User: The target is a bacterial YcfA-like protein.

Target sequence: MDKRLLRLDSRKVIKILEKEGFKLSRKKGSHFQYVGYVKGQKMRVTVIVNQKRFAPKTLKSMIEQSGLSEREWLELMDE

Starting nanobody, numbered sequentially along its chain: EVQLVESGGGVVQPGGSLRLSCVASRITLRYSNVAWYRQTPGNQRDWLATINDYGRKTYADSVKGRFTVSRDNAKNTVYLQMNSLRPEDTALYYCRDYDNEYWGQGTLVTVSS

Modelled complex:
């Protein structure tokens, strides 16, 4: 996993999802579910808010849930 | 009643161009994620392009470089500009509002000699 992704906090994760058109669908405590469509397919990403860093496994899970590649996440970070 | 209405379909020769329109009523598309799909008989609807609420545009590989999606907020309309049309582009074309999960009725595009 690219080291730049490991520095993402919750706000940056949410911003990346919003740039790809995800919208907040549900809040349950600190767990915010974002829903969007990637390549025509409905995707759901759960983000734990107010995190300064994520464990690598958690970050990988959010990227997989999004249906985007790591490269696409890096591109959205730079926009 | 919320409605999406596609228009601009027709018959065109290979290499030709068409511009499809998707007009919404009773909702604004300004803040919506809108996508274009197409369908041939006996097949699932294929995703072609999305314009999201940030204005970011994404395309399926099969149409990238030939099709362009755009939005005119003043007219509450999303467009699909289709260039360099091929016979395999013949299909019923739909727009979809992802936020309301509503489909239009479709507009037919026929590309033939």
């Amino acid at each position: 996993m690219d080291k730049r992704l490991l520095r993402l906090d919750s706000r940056k994760v949410i911003k990346i999802l919003e740039k790809e058109g995800f919208k907040l669908s549900r809040k349950k405590g600190s767990h915010f579910q974002y829903v969007g469509y990637v390549k025509g397919q409905k995707m759901r990403v759960t983000v734990i808010v107010n995190q300064k860093r994520f464990a690598p496994k958690t970050l990988k899970s959010m990227i997989e849930q999004s249906g985007l590649s790591e490269r696409e996440w890096l591109e959205l970070m730079d926009e | 009643e919320v409605q999406l209405v596609e228009s601009g379909g027709g018959v065109v020769q290979p290499g030709g161009s068409l511009r499809l329109s998707c007009v919404a009523s009773r909702i604004t598309l300004r803040y919506s994620n809108v996508a274009w799909y197409r369908q041939t008989p006996g097949n699932q609807r294929d995703w072609l392009a999305t314009i999201n609420d940030y204005g970011r545009k994404t395309y399926a590989d099969s149409v990238k470089g030939r099709f362009t999606v755009s939005r005119d907020n003043a007219k509450n309309t999303v467009y699909l500009q289709m260039n360099s049309l091929r016979p395999e582009d013949t299909a019923l074309y739909y727009c979809r509002d992802y936020d309301n999960e509503y489909w239009g009725q479709g507009t037919l595009v026929t590309v033939s000699s």

Advisor: The structures and outcomes discussed here are computed predictions, and real binding may differ.

User: Will Y31N+Y98F let the binder engage the target more strongly?

Advisor: No, far less strongly by prediction, so the starting nanobody remains the best design so far. Its Y31, in CDR1, makes a backbone hydrogen bond to target K23, while Y98, in CDR3, rests against target Y37. The variant cannot be placed reliably on the target, and neither substitution can be blamed individually.

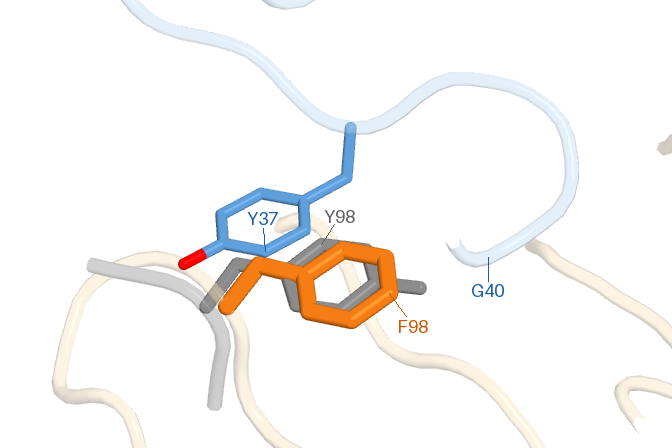
Y98F near target Y37 and G40, with the old side chain gray, the new one orange and target residues blue. Each close-up shows one of several predicted models, with close polar atoms joined by dashes; the text goes by what most predictions agree on, which may be fewer bonds.

User: What's the binding outcome of E101L?

Advisor: A large predicted reduction. E101, in CDR3, forms a salt bridge with K42 on a target strand. Leucine has no charge to offer that lysine, and the model no longer settles on a binding arrangement, which suggests the charge pair helps anchor the nanobody.

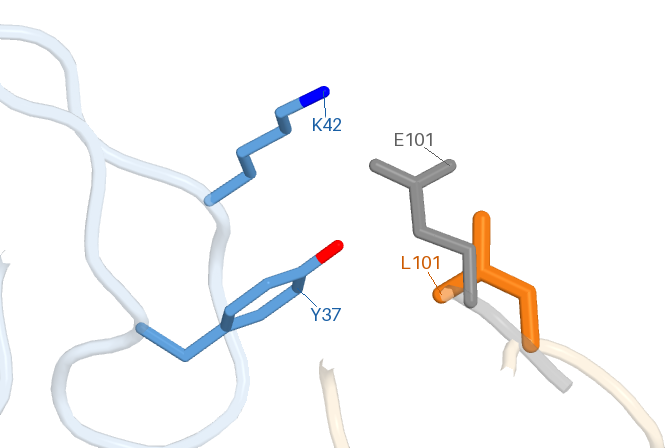
E101L with target Y37 and K42.

User: Would you keep the N33D variant or drop it?

Advisor: Drop it; predicted binding suffers. N33, in CDR1, hydrogen bonds to the backbone of target G21. Aspartate forms a salt bridge with target K23 instead, while binder R56 loses touch with target L76. Binder D53 and D99 already pair with K23, so another acid there may add little.

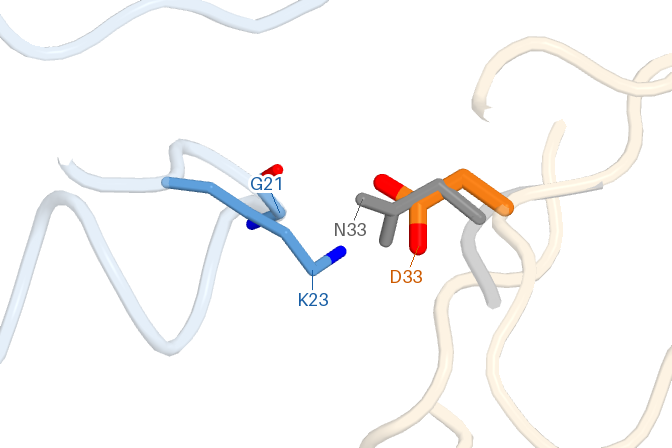
N33D with target G21 and K23.

User: Is the R56F variant a stronger binder?

Advisor: No, it's predicted to be much weaker. R56, in CDR2, forms salt bridges with target E20 and E79 and lies against L76. Phenylalanine could suit a leucine but cannot pair with glutamates, which probably explains why no dependable complex emerges.

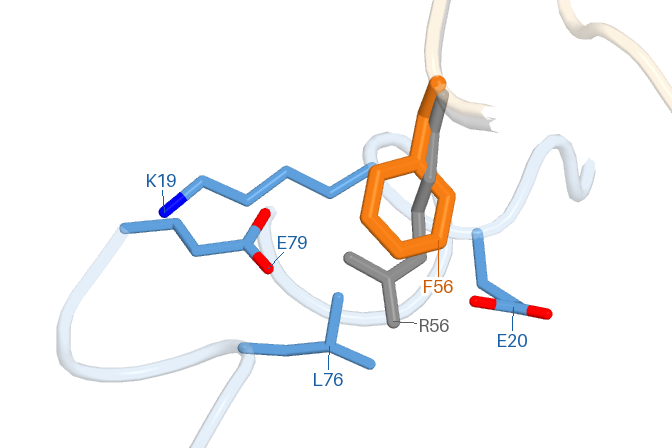
R56F, laid onto the earlier design's pose, with target K19, E20, L76 and E79.

User: What does D53H do to affinity for the target?

Advisor: It leaves predicted affinity about where it is, and D53 stays. This CDR2 aspartate forms a salt bridge with target K23, whereas histidine sits against G21 and K23. The ring's contact apparently makes up for the lost charge pair.

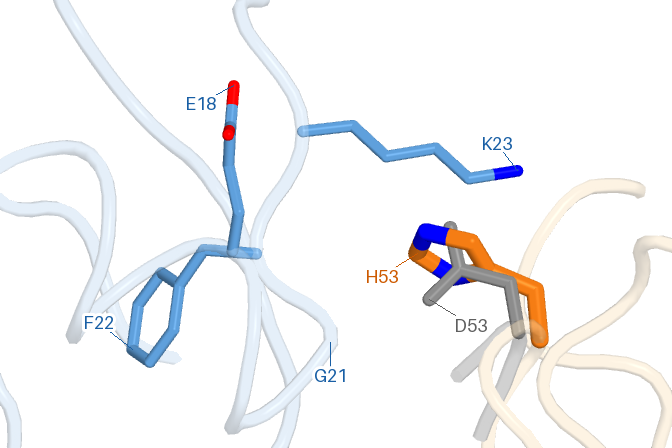
D53H with target E18, G21, F22 and K23.

User: Will T58N let the binder engage the target more strongly?

Advisor: No, about as strongly in the model, so it is not carried forward. T58, in CDR2, only grazes target E20, and asparagine reaches it with a hydrogen bond. A bond at the edge of an interface may be worth little more than the bonds to water it replaces.

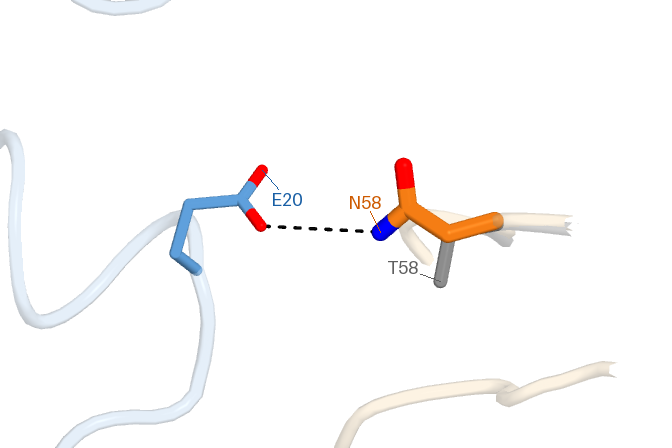
T58N with target E20.

User: What's the binding outcome of N52R?

Advisor: A steep reduction in predicted binding. N52, in CDR2, hydrogen bonds to the backbone of target K19 and fits against G21. With arginine, the binder's placement becomes uncertain. A long side chain is probably hard to accommodate so close to the target's main chain.

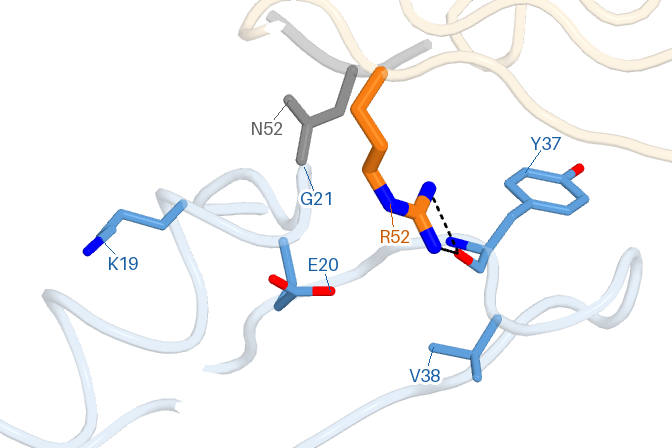
N52R with target K19, E20, G21, Y37 and V38.

User: Would you keep the N33D+N52V variant or drop it?

Advisor: Drop it; predicted binding suffers badly. Both asparagines that hydrogen bond to the target backbone, at G21 and K19, are replaced, and no trustworthy complex results. N33D is unfavorable alone, so valine may add to the damage, but its own effect is not isolated.

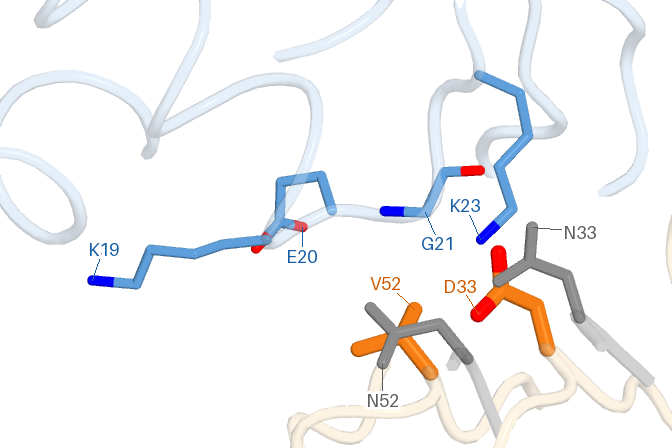
N33D and N52V with target K19, E20, G21 and K23.

User: Is the Y54G+Y98A variant a stronger binder?

Advisor: No, it's expected to be far weaker. Binder Y54, in CDR2, lies against target K19, and Y98 against target Y37. Glycine and alanine remove most of that surface, and the model cannot dock the variant convincingly. Either loss could be responsible, as could added loop flexibility from glycine.

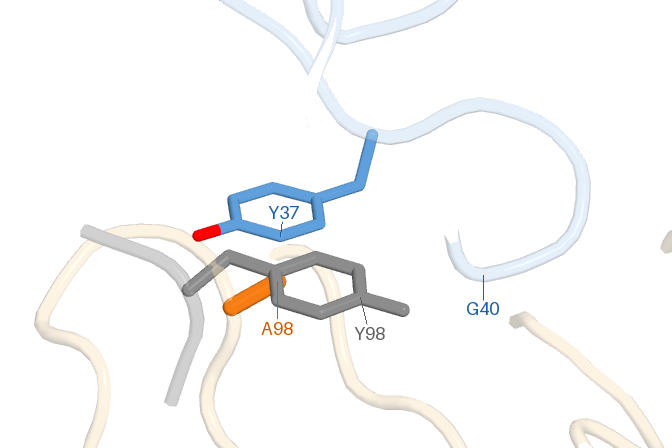
Y98A with target Y37 and G40.

User: What does Y98M+D99Q do to affinity for the target?

Advisor: It reduces predicted affinity. Methionine keeps the contact with target Y37, and binder E101 gains a hydrogen bond to that tyrosine. However, D99 in CDR3 both leans on target K23 and pairs with its charge, while glutamine only brushes it. That loosening is a plausible cause, though the substitutions come together.

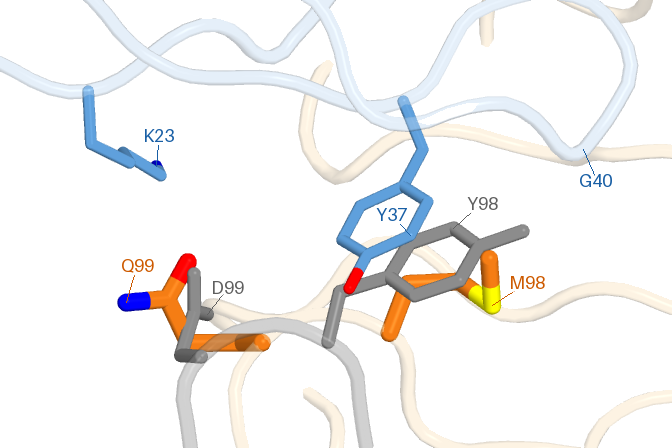
Y98M and D99Q with target K23, Y37 and G40.

User: Will N52H let the binder engage the target more strongly?

Advisor: No, less strongly according to the prediction. Histidine trades asparagine's contacts with target K19 and G21 for contact with E20 and a hydrogen bond to its backbone. As with arginine, extra bulk seems to fit poorly here, even when it finds a bonding partner.

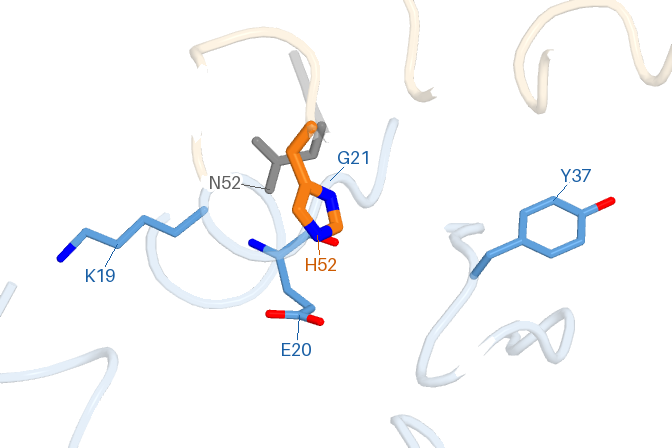
N52H with target K19, E20, G21 and Y37.

User: What's the binding outcome of Y54L+Y98E?

Advisor: A predicted improvement, making this the best design so far. L54 only skims target E18 and K19, while E98 keeps the contact with target Y37, to which binder E101 gains a hydrogen bond. The binder's framework Y37 now rests on target G40 instead of hydrogen bonding to its backbone, and N52 loses contact with G21. These mixed changes do not clearly explain the gain or show which substitution supplies it.

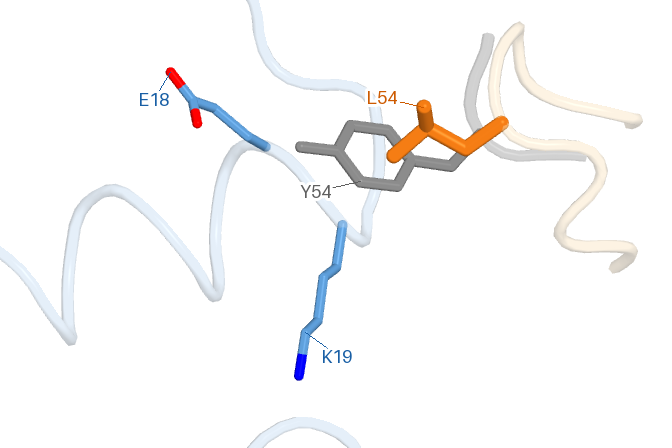
Y54L with target E18 and K19.

User: Would you keep the D99E variant or drop it?

Advisor: Drop it; binding is predicted to suffer. Glutamate still touches target K23 but loses the salt bridge, and binder Y31 loses its backbone hydrogen bond to the same lysine. The charge is unchanged, so the extra length probably upsets the local geometry.

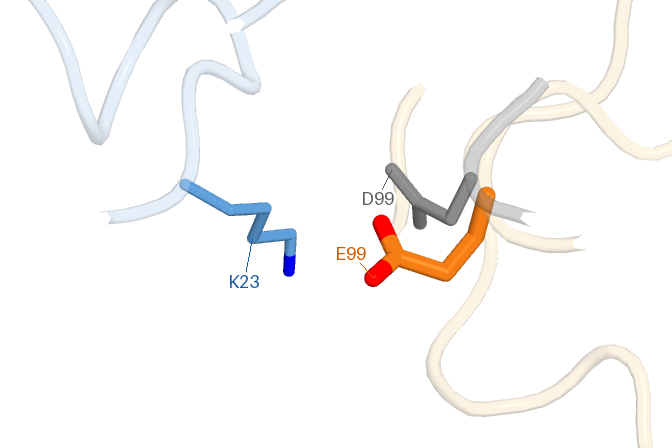
D99E with target K23.

User: Is the N33T+L54R variant a stronger binder?

Advisor: No, it's modelled to bind about as well, and neither substitution is kept. T33 gives up the hydrogen bond to target G21 and sits only loosely by G21 and K23. R54 makes fuller contact with target E18 than leucine does. A loss and a gain may cancel, or both may be minor.

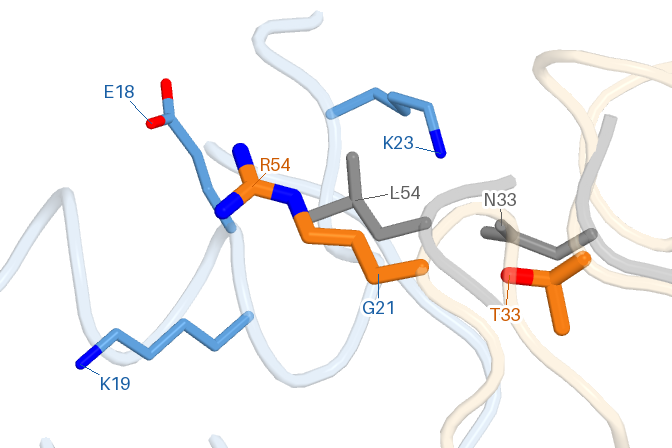
N33T and L54R with target E18, K19, G21 and K23.

User: What does N52T do to affinity for the target?

Advisor: It raises predicted affinity, and this becomes the best design so far. Threonine gives up the hydrogen bond to the backbone of target K19 and just lightly touches K19, E20 and G21. The contacts alone don't explain the gain, but beside the arginine and histidine results, it suggests a compact side chain matters more than that bond.

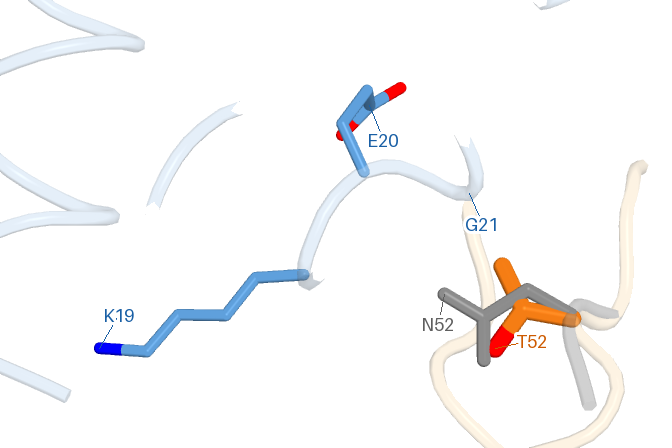
N52T with target K19, E20 and G21.

User: Will D53Y+D99L let the binder engage the target more strongly?

Advisor: Yes, more strongly by prediction, so both join the best design so far. Both salt bridges to target K23 disappear and the binder shifts. Y53 hydrogen bonds to the backbone of target E18 and lies across K19 and G21, while L99 stays against K23, plausibly along its nonpolar stem.

In the new position, binder N33 bonds to the backbone of target E20 instead of G21, L54 settles against K19, and R56 pairs with E72 instead of E79. Binder Y31 loses its bond to K23. The benefit may come from this whole reseating, and cannot be assigned to one substitution.

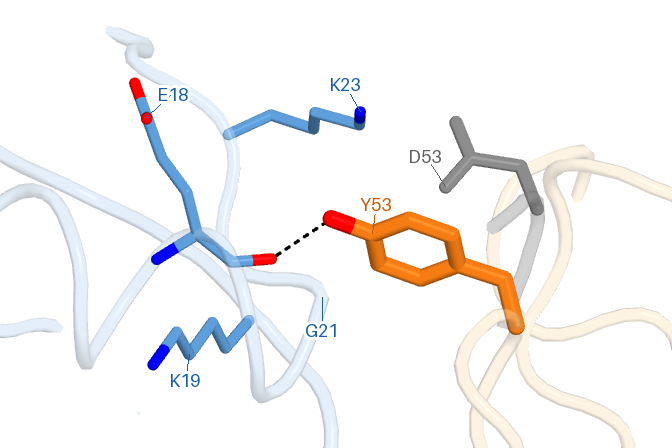
D53Y and D99L with target E18, K19, G21 and K23.

User: What's the binding outcome of R56K?

Advisor: A large predicted reduction. Arginine forms salt bridges with target E20 and E72 and lies against E72 and L76. Lysine retains only E20, and a new hydrogen bond from binder R96 to target Y37 does not compensate. Positive charge alone seems insufficient; arginine's longer reach and broad tip probably let it span both glutamates.

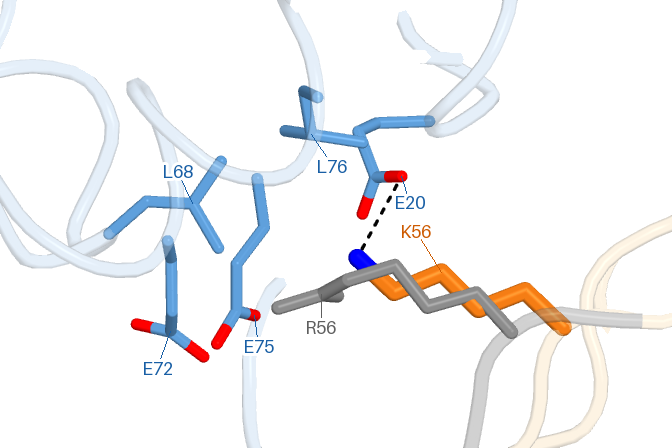
R56K with target E20, L68, E72, E75 and L76.

User: Would you keep the Y53N variant or drop it?

Advisor: Drop it; expected binding falls sharply. Asparagine loses the hydrogen bond to target E18 and the contact with G21, and hardly reaches K19. Binder L99 also comes away from target K23. This suggests the shifted arrangement depends on tyrosine's ring and reach.

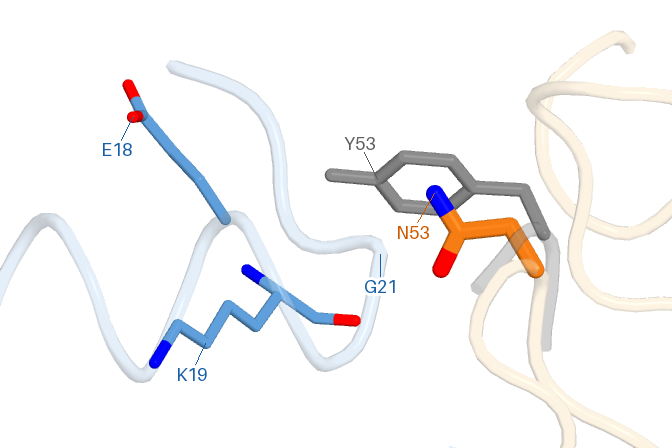
Y53N with target E18, K19 and G21.

User: Is the Y53L+R56L variant a stronger binder?

Advisor: No, it's far weaker in the prediction, with no credible placement on the target. Leucine side chains can supply neither Y53's hydrogen bond to target E18 nor R56's salt bridges to E20 and E72. Both positions are sensitive in this design, so either substitution could be responsible.

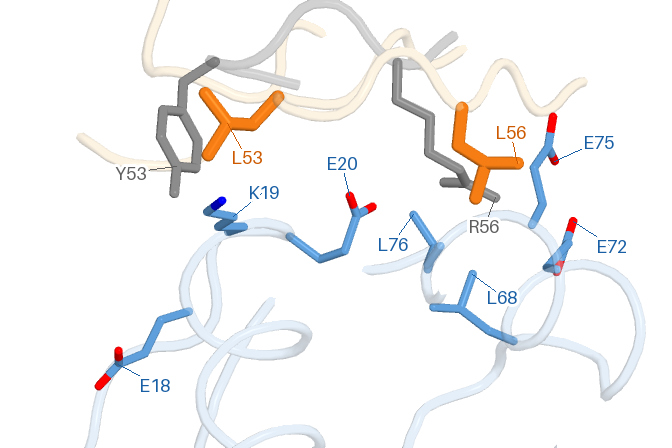
Y53L and R56L with target E18, K19, E20, L68, E72, E75 and L76.

User: Which design comes out best overall, and what does this target want from a binder?

Advisor: The best carries N52T+D53Y+Y54L+Y98E+D99L. It is predicted to bind far better than the starting nanobody, with a confidently modelled interface.

Its sequence: EVQLVESGGGVVQPGGSLRLSCVASRITLRYSNVAWYRQTPGNQRDWLATITYLGRKTYADSVKGRFTVSRDNAKNTVYLQMNSLRPEDTALYYCRDELNEYWGQGTLVTVSS

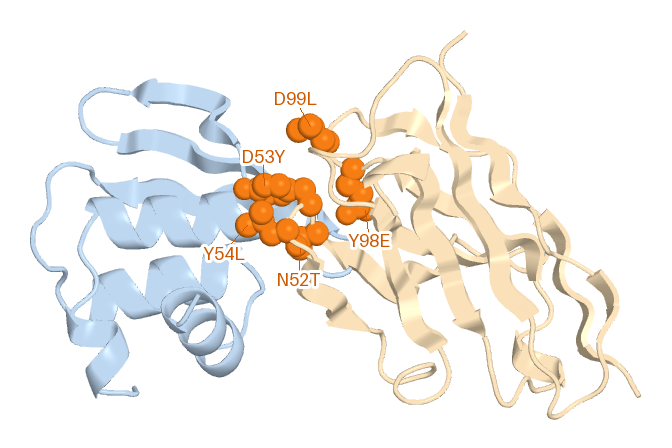
The final complex, with the target pale blue, the binder pale orange and side chains that differ from the start as orange spheres.

In CDR2, the predictions favor arginine at 56, spanning target E20 and E72 and touching L76, and tyrosine at 53, covering K19 and G21 while bonding to the backbone of E18. Beside them they favor a compact threonine at 52. Position 54 appears more tolerant, with leucine resting on target K19. In CDR1, asparagine at 33 bonds to the backbone of target E20.

In CDR3, they favor glutamate at 101 to pair with target K42 and, together with R96 and E98, to surround target Y37. Leucine at 99 suits target K23 when accompanied by Y53. The binder's framework Y37 and W47 cover the target loop at K39 and G40.

The predictions argue against bulk at 52, aspartate at 33, glutamate at 99, shrinking Y53, removing the charge at 101, or replacing R56, even with lysine. An added hydrogen bond or salt bridge does not by itself improve predicted binding here; how the side chain fits appears to matter more.